Minibinder design against the methyltransferase TrmO

The target was TrmO, a bacterial tRNA (N6-threonylcarbamoyladenosine(37)-N6)-methyltransferase, possibly represented by a single domain. The site covered a patch of strands and adjoining loops, with hydrophobic side chains beside polar and charged ones.

Target sequence: MDKELCIIGYVESSLTSKDEAPKMEDENAPQAMVRIDPVYRAAMQNLAPGDDVILLTWLHEANRSYLQVHPRGDVHREKRGVFSTRSPDRPNPIGIHRVTLLAVDNGEEPSILVDGIEALNGTPVLDIKPVARTYRSDEEL

Starting 81-residue minibinder: SDDDANDDNGTSPAAVARRKRHAALVNRLYVQAKRAKTIAELRAVLAKVQDAYRKIKSKKTRKTLMHIINLVQRKLRVALQ

Computed backbone of the complex, before any changes:
């Protein structure tokens, strides 16, 4: 069995360098498109505008050798092990982005439009998972 | 008119219904913009998205419509080369 991750698509964004990216979730990230490889079109069935999903990205420009980082790059703060941080500079630089789908095109060139993502243009996308949730009564018991 | 209201944060049945209608419209316009190839198709979809932008007061919907306008305008610039 092959253990290699499959890239399912790519982010298309106005963000083209790290200096343009919003820092952390308290800044406005721009709307972006995610272009999906047509091989995975069937997996997009039932995605709809208004859905909240988690995008998993590969932060391909990250430094994979770091095991400790200063939080938010602030050298005045004590270093922490990367697994206690959200730093992209880590052994497997997987980005986690909770987004709302604004539009879905499941045609010959499938894509989604999302409400905001801080990933740079060209960032590979690994997976899309629903945020568990618009259903209430049974789960709240 | 229903499109005159900014219902981004409203919870009434009318506000929810309006947001759903706006989401459906946005999705149709996005798909048309994505699939348009000729100058004529691009100009037609641009007119539709600009008209929706003028009529809809929702800040969230207007932000998305502006993204679609920019998409179509970029495609037009390429097609006119």
């Amino acid at each position: 069995m092959d253990k290699e991750l499959c890239i399912i698509g790519y982010v298309e964004s106005s963000l083209t360098s790290k200096d343009e990216a919003p820092k952390m979730e308290d800044e406005n990230a721009p709307q972006a498109m995610v272009r999906i490889d047509p091989v995975y079109r069937a997996a997009m069935q039932n995605l709809a505008p208004g859905d909240d999903v988690i995008l998993l990205t590969w932060l391909h420009e990250a430094n994979r050798s770091y095991l400790q980082v200063h939080p938010r790059g602030d050298v005045h703060r004590e270093k922490r092990g990367v697994f206690s941080t959200r730093s992209p500079d880590r052994p497997n630089p997987i980005g986690i982005h909770r987004v709302t789908l604004l539009a879905v095109d499941n045609g010959e060139e499938p894509s989604i439009l999302v409400d905001g993502i801080e990933a740079l243009n060209g960032t590979p996308v690994l997976d899309i998972k629903p945020v568990a949730r618009t259903y209430r009564s049974d789960e709240e018991l | 008119s229903d499109d005159d209201a900014n219902d981004d944060n409203g919870t009434s049945p009318a506000a929810v219904a309006r947001r759903k209608r706006h989401a459906a419209l946005v999705n149709r316009l996005y798909v048309q913009a994505k699939r348009a190839k000729t100058i004529a198709e691009l100009r037609a979809v641009l007119a539709k998205v600009q008209d929706a932008y003028r009529k809809i007061k929702s800040k969230k919907t207007r932000k998305t419509l502006m993204h679609i306008i920019n998409l179509v305008q970029r495609k037009l610039r390429v097609a006119l080369q």

Binder helix 1 lay across target Pro49, Ala103, Leu113, Met33 and Asp105, while helix 3 met target Gln31, Leu102 and Leu113. All structures and effects were computed rather than measured, with each outcome reflecting how a predicted interface was rated.

1. The first candidate combined Y30R and V31F in helix 1. Binder Tyr30 had contacted target Met33, Ala103, Asp105 and Leu113 and hydrogen-bonded to Ser111; binder Val31 had touched target Asp105. The predicted effect was strongly negative, and the binder could not be placed reliably. A charge may have suited this largely hydrophobic patch poorly, though V31F could also have contributed.

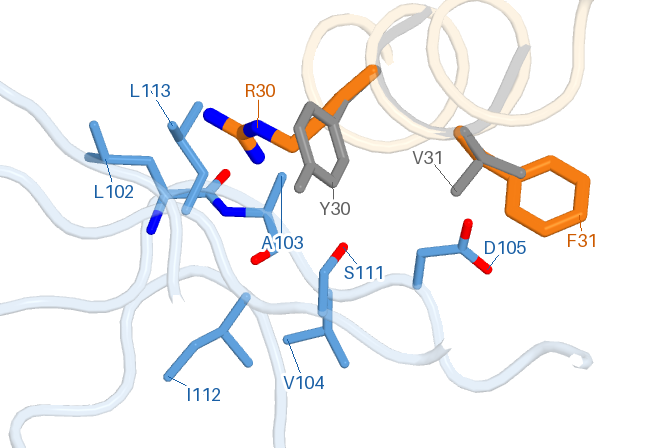
Y30R and V31F overlaid on the earlier pose near target Ala103, Asp105 and Leu113, with old side chains gray, new ones orange and target residues blue. The close-ups each come from a single predicted structure, whose polar contacts are dashed; only those that persist from model to model count as bonds in the text.

2. N27F came with Y30L. Binder Asn27 had touched target Pro49 and Ala103 and hydrogen-bonded to the Val104 backbone, next to the patch under binder Tyr30. The pair had a large negative predicted effect, leaving no dependable docking. Phenylalanine cannot make that side-chain hydrogen bond, and leucine lacks a broad ring; either loss could have mattered.

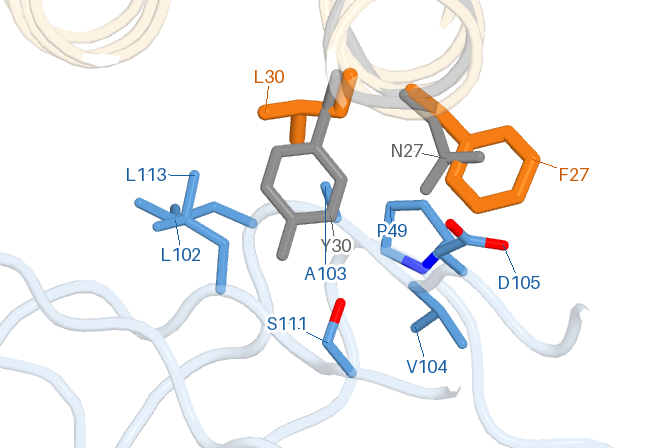
N27F and Y30L overlaid on the earlier pose near target Pro49, Val104 and Leu113.

3. A23S and N27D changed binder Ala23, which grazed target Pro49, and binder Asn27, the partner of target Val104. The prediction was strongly negative, with the binder's position unresolved. Aspartate has asparagine's shape but adds charge and lacks its hydrogen-bond donor, a possible explanation.

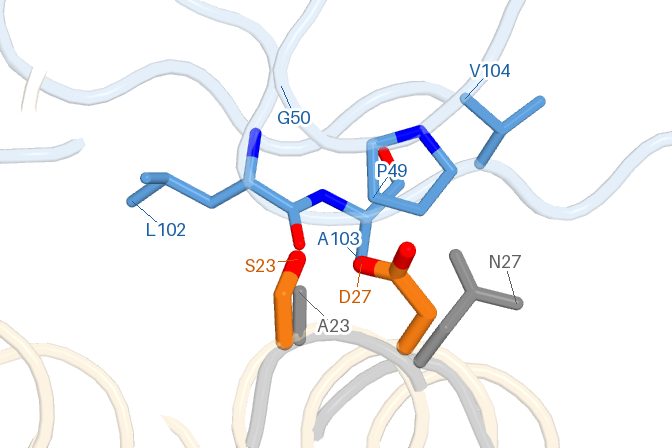
A23S and N27D overlaid on the earlier pose near target Pro49, Ala103 and Val104.

4. R35Y was paired with L71Y. Binder Arg35 had formed a salt bridge with target Asp105, while Leu71 in helix 3 had no stable contact. The predicted effect was positive, making this the running best. Binder Tyr35 lay against target Asp105 and Glu109, hydrogen-bonding to Asp105 and the backbones of Glu108 and Glu109, and binder Tyr71 reached target Met33. Either ring may have helped by widening the interface.

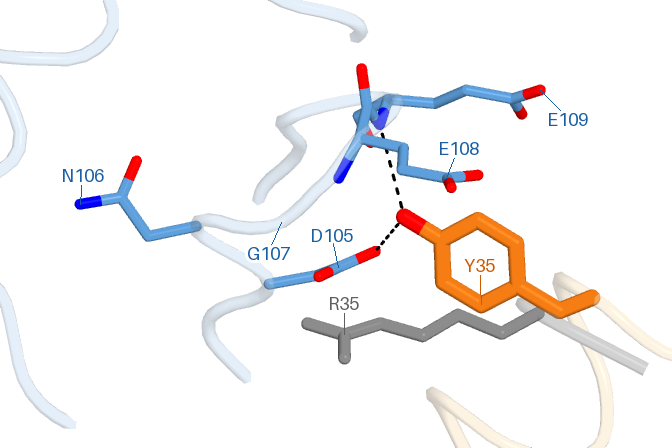
R35Y beside target Asp105, Glu108 and Glu109.

5. Next came K34F and H67P. Binder Lys34 had bonded to target Asp105, Ser111 and the Glu109 backbone; binder His67 had rested on target Gln31 and Leu113. A large negative effect was predicted, without a trustworthy complex. Proline may have disrupted helix 3, while phenylalanine could not replace lysine's polar bonds.

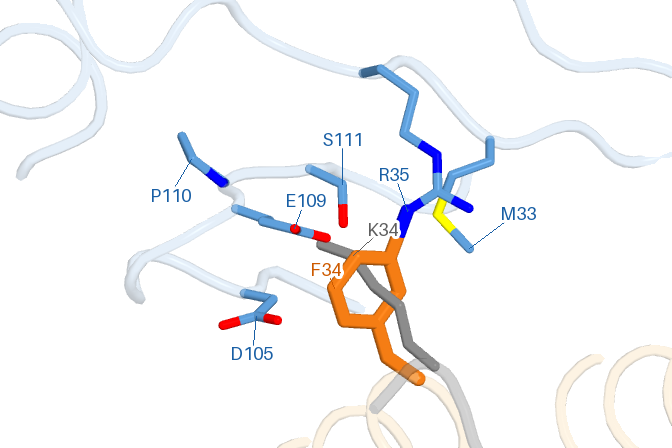
K34F near target Arg35, Asp105 and Glu109.

6. Y35E and Y71R replaced the binder tyrosines lying on the target's Asp105–Glu109 loop and Met33, respectively. The predicted effect was sharply negative, and no reliable arrangement emerged. The acidic loop plausibly repelled glutamate, although losing the ring on target Met33 may also have counted.

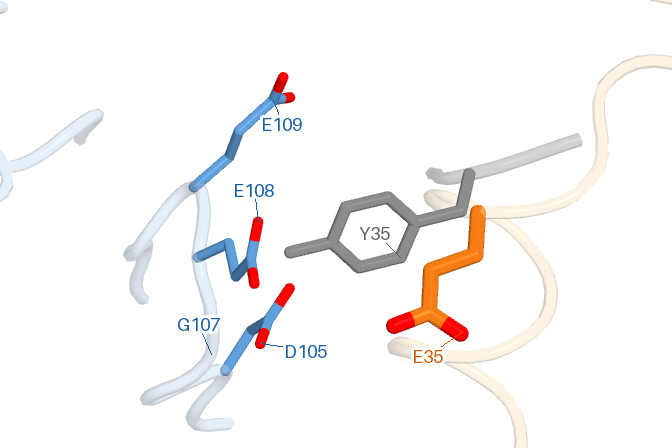
Y35E beside target Asp105, Glu108 and Glu109.

7. V31E and T64V altered binder Val31, against target Asp105, and binder Thr64, against target Leu102. This candidate came out strongly negative in the prediction, its docking uncertain. Placing an acid beside target Asp105 was one likely cost, inseparable here from removing threonine's hydroxyl.

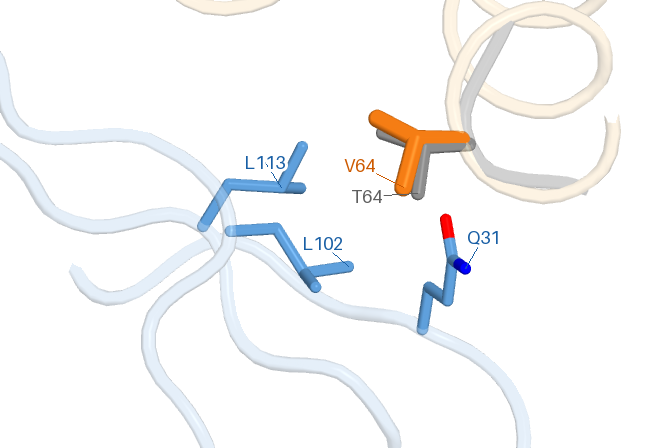
T64V overlaid on the earlier pose near target Gln31, Leu102 and Leu113.

8. A23P accompanied N27D. Binder Ala23 had only brushed target Pro49, and binder Asn27 still bonded to the target's Val104 backbone. The predicted effect was large and negative, with no settled placement. Losing the amide may have hurt, as may putting proline inside helix 1.

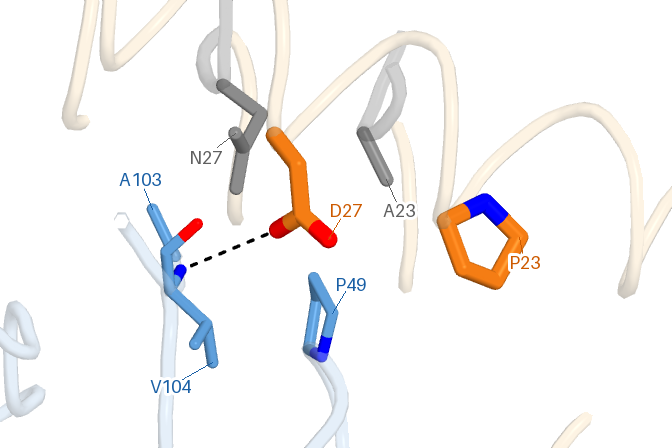
A23P and N27D near target Pro49, Ala103 and Val104.

9. K34M and Y35F changed binder Lys34 and Tyr35, both bonded to target Asp105 and the Glu109 backbone. Together they had a strongly negative predicted effect. The complex could not be modelled with confidence, perhaps because two nonpolar side chains now faced an acidic loop.

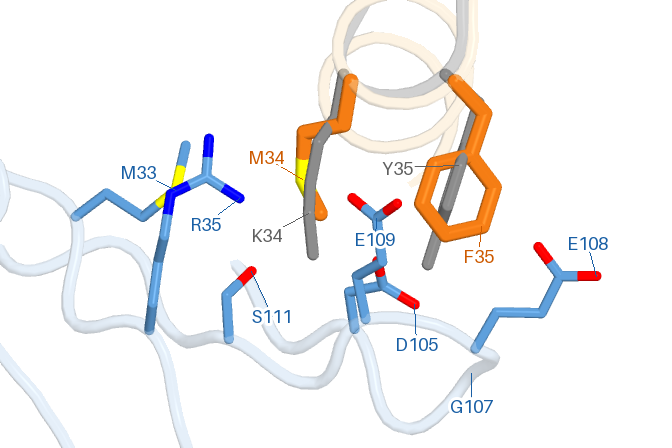
K34M and Y35F overlaid on the earlier pose near target Asp105, Glu109 and Ser111.

10. Y30M was combined with K34F. Binder Tyr30 had covered target Met33, Ala103 and Leu113, and both it and binder Lys34 had hydrogen-bonded to target Ser111. The predicted effect was heavily negative, and the binder found no clear position. Losing the ring at position 30, polarity at 34, or both may explain this.

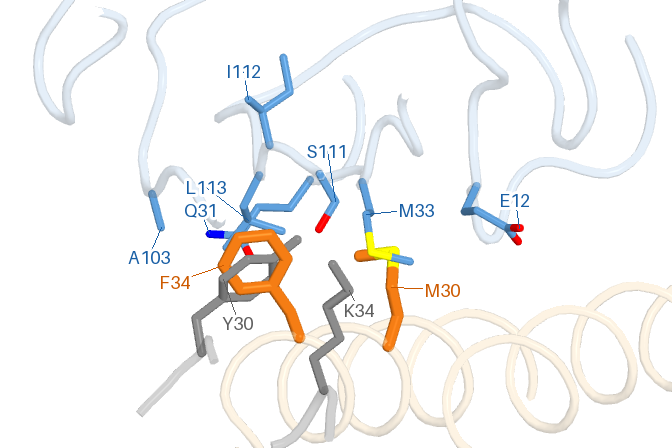
Y30M and K34F near target Met33, Ser111 and Leu113.

11. V31Y and H67T replaced binder Val31, on target Asp105, and binder His67, on target Gln31 and Leu113. The prediction was strongly negative. Binder Tyr31 still touched target Asp105, while binder Thr67 hydrogen-bonded to target Gln31 but no longer reached Leu113. That lost packing, or the bulk at position 31, may have been responsible.

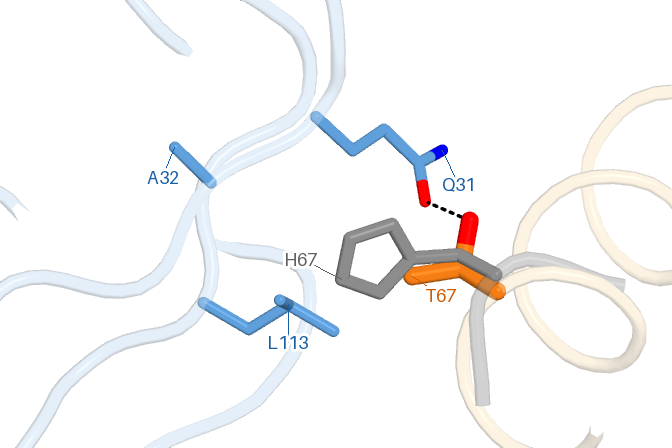
H67T beside target Gln31, Ala32 and Leu113.

12. K34D came with H67Y. Binder Lys34 had bonded to target Asp105, Glu109 and Ser111 while sitting near the like-charged target Arg35; binder His67 had touched target Gln31 and Leu113. A positive predicted effect made this the running best. Binder Asp34 formed a salt bridge with target Arg35, though it lay near the acidic Asp105. Binder Tyr67 kept histidine's contacts and added target Ala32 and a hydrogen bond to the Met33 backbone. The new charge pairing, the larger ring or both probably helped.

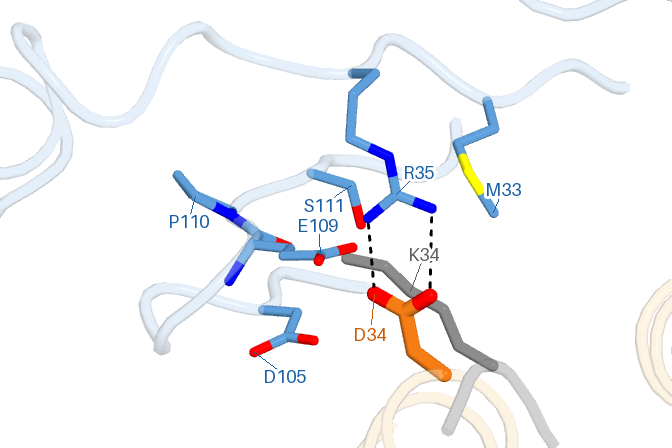
K34D near target Arg35, Asp105 and Ser111.

13. S12T and Y35R changed binder Ser12, a loop residue without lasting target contact, and binder Tyr35, which by now only bonded to the target's Glu108 backbone. The predicted effect was positive, and both edits entered the running best. Binder Thr12 stayed clear of the target, while the restored binder Arg35 formed a salt bridge with target Asp105. Arginine may have suited this spot better once its neighbor at position 34 was acidic.

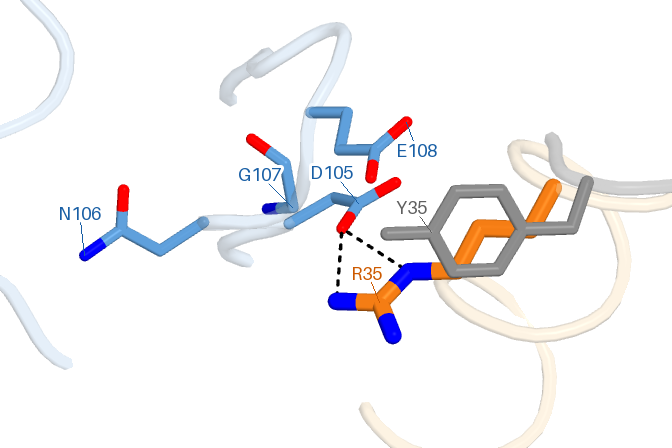
Y35R beside target Asp105 and Glu108.

14. R35F and Y67F replaced binder Arg35, paired with target Asp105, and binder Tyr67, bonded to the target's Met33 backbone. The predicted effect was about neutral, so the running best stayed. Binder Phe35 made no lasting contact, while binder Phe67 covered target Gln31, Ala32, Met33 and Leu113. Neither polar bond appeared essential, though added packing may have offset their loss.

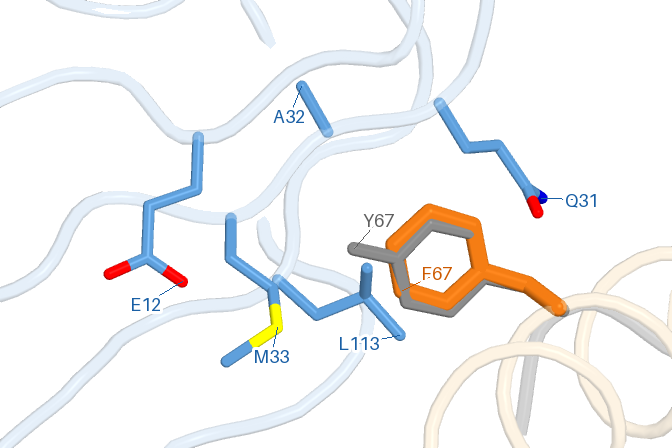
Y67F beside target Gln31, Ala32, Met33 and Leu113.

15. H22N and K63S altered binder His22, which had no regular target partner, and binder Lys63, which leaned on target Gln31. The prediction was essentially unchanged, and neither edit was kept. Binder Ser63 hydrogen-bonded to target Gln31, apparently an even trade for lysine's packing.

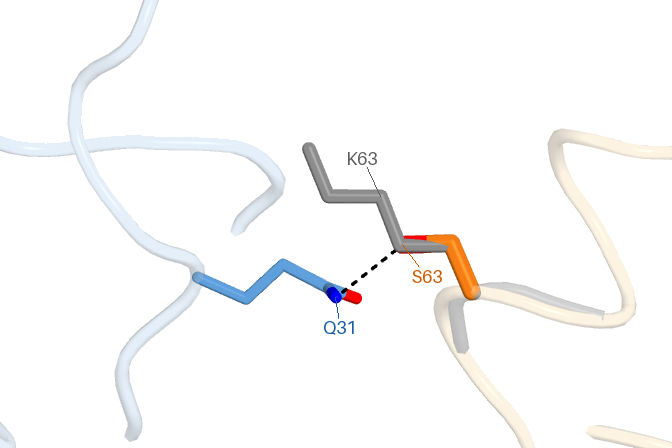
K63S beside target Gln31.

16. Y30N and R35L changed binder Tyr30, over target Met33, Ala103 and Leu113, and binder Arg35, paired with target Asp105. A large negative predicted effect followed, with no credible docking. Since position 35 had tolerated nonpolar phenylalanine, the small polar residue at 30 was the likelier cause.

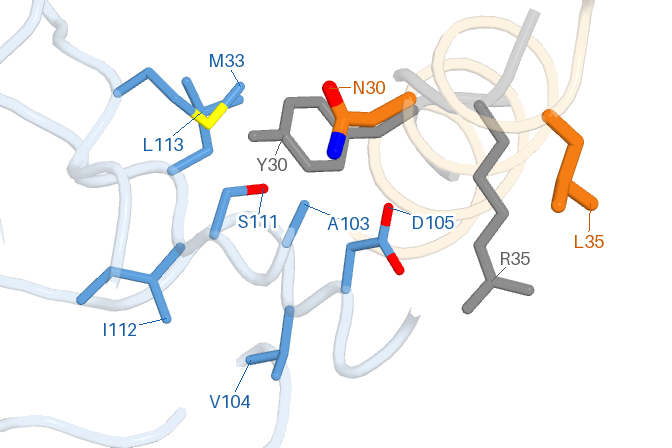
Y30N and R35L near target Met33, Asp105 and Leu113.

17. Y30F was paired with K37R. Binder Tyr30 had hydrogen-bonded to target Ser111, and Lys37, in a binder loop, had skimmed target Glu109. The predicted effect was roughly neutral, leaving the running best in place. Binder Phe30 lost that bond but still covered target Met33, Ala103 and Leu113; binder Arg37 had no stable contact. The ring therefore seemed to matter more than its hydroxyl.

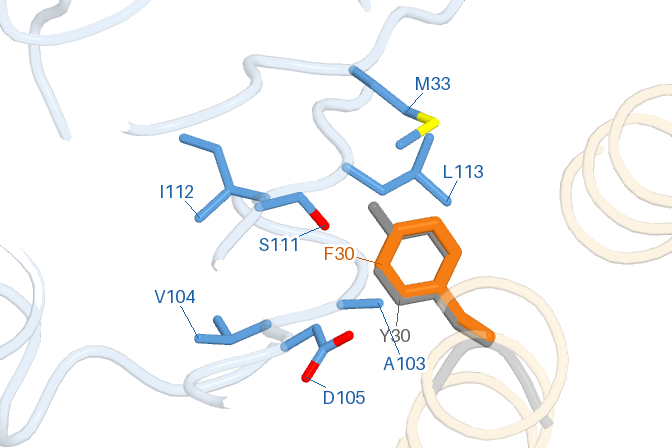
Y30F beside target Met33, Ala103, Ser111 and Leu113.

18. Y30H and Y67M replaced two binder tyrosines that both contacted target Met33 and Leu113. The predicted effect was strongly negative. Binder His30 kept target Ala103, Leu113 and the Ser111 bond but lost Met33 and Asp105. Binder Met67 kept the packing partners but lost the bond to the target's Met33 backbone. Phenylalanine had been tolerated at each position, so reduced aromatic surface was a likelier cause than the missing bond.

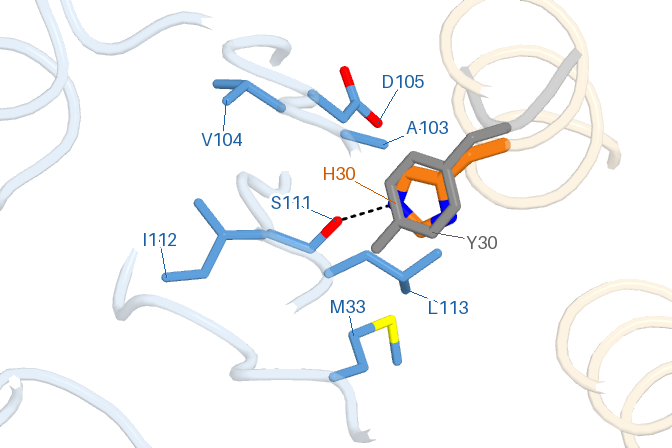
Y30H beside target Met33, Ala103, Ser111 and Leu113.

Candidate 13 was the overall best, with a large positive predicted effect relative to the start. It carried S12T, K34D, H67Y and L71Y, with position 35 back at arginine.

Final sequence: SDDDANDDNGTTPAAVARRKRHAALVNRLYVQADRAKTIAELRAVLAKVQDAYRKIKSKKTRKTLMYIINYVQRKLRVALQ

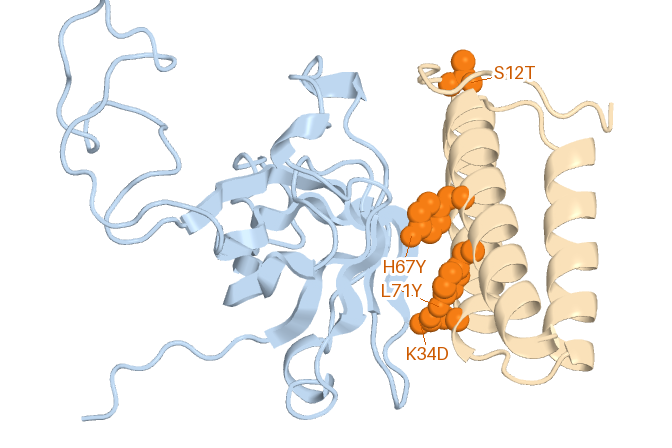
The final complex, with the target pale blue, the binder pale orange and side chains that differ from the start as orange spheres.

The predictions favored six-membered aromatic rings at binder positions 30 and 67, together covering target Ala32, Met33, Ala103 and Leu113, with tyrosine or phenylalanine serving at either. Around them, the favored binder had Asn27 bonded to the target's Val104 backbone, compact Val31 against target Asp105, Thr64 by target Gln31 and Leu102, and Tyr71 on target Met33. At the charged edge, binder Asp34 paired with target Arg35 and binder Arg35 with target Asp105, although the latter pair appeared replaceable, as did binder Lys63.

The predictions disfavored candidates that removed those central rings or the amide at 27, put proline in a helix, placed acids at 31 or 35 beside target Asp105, or made position 34 nonpolar. Because edits always came in pairs, these single-position preferences remained inferences.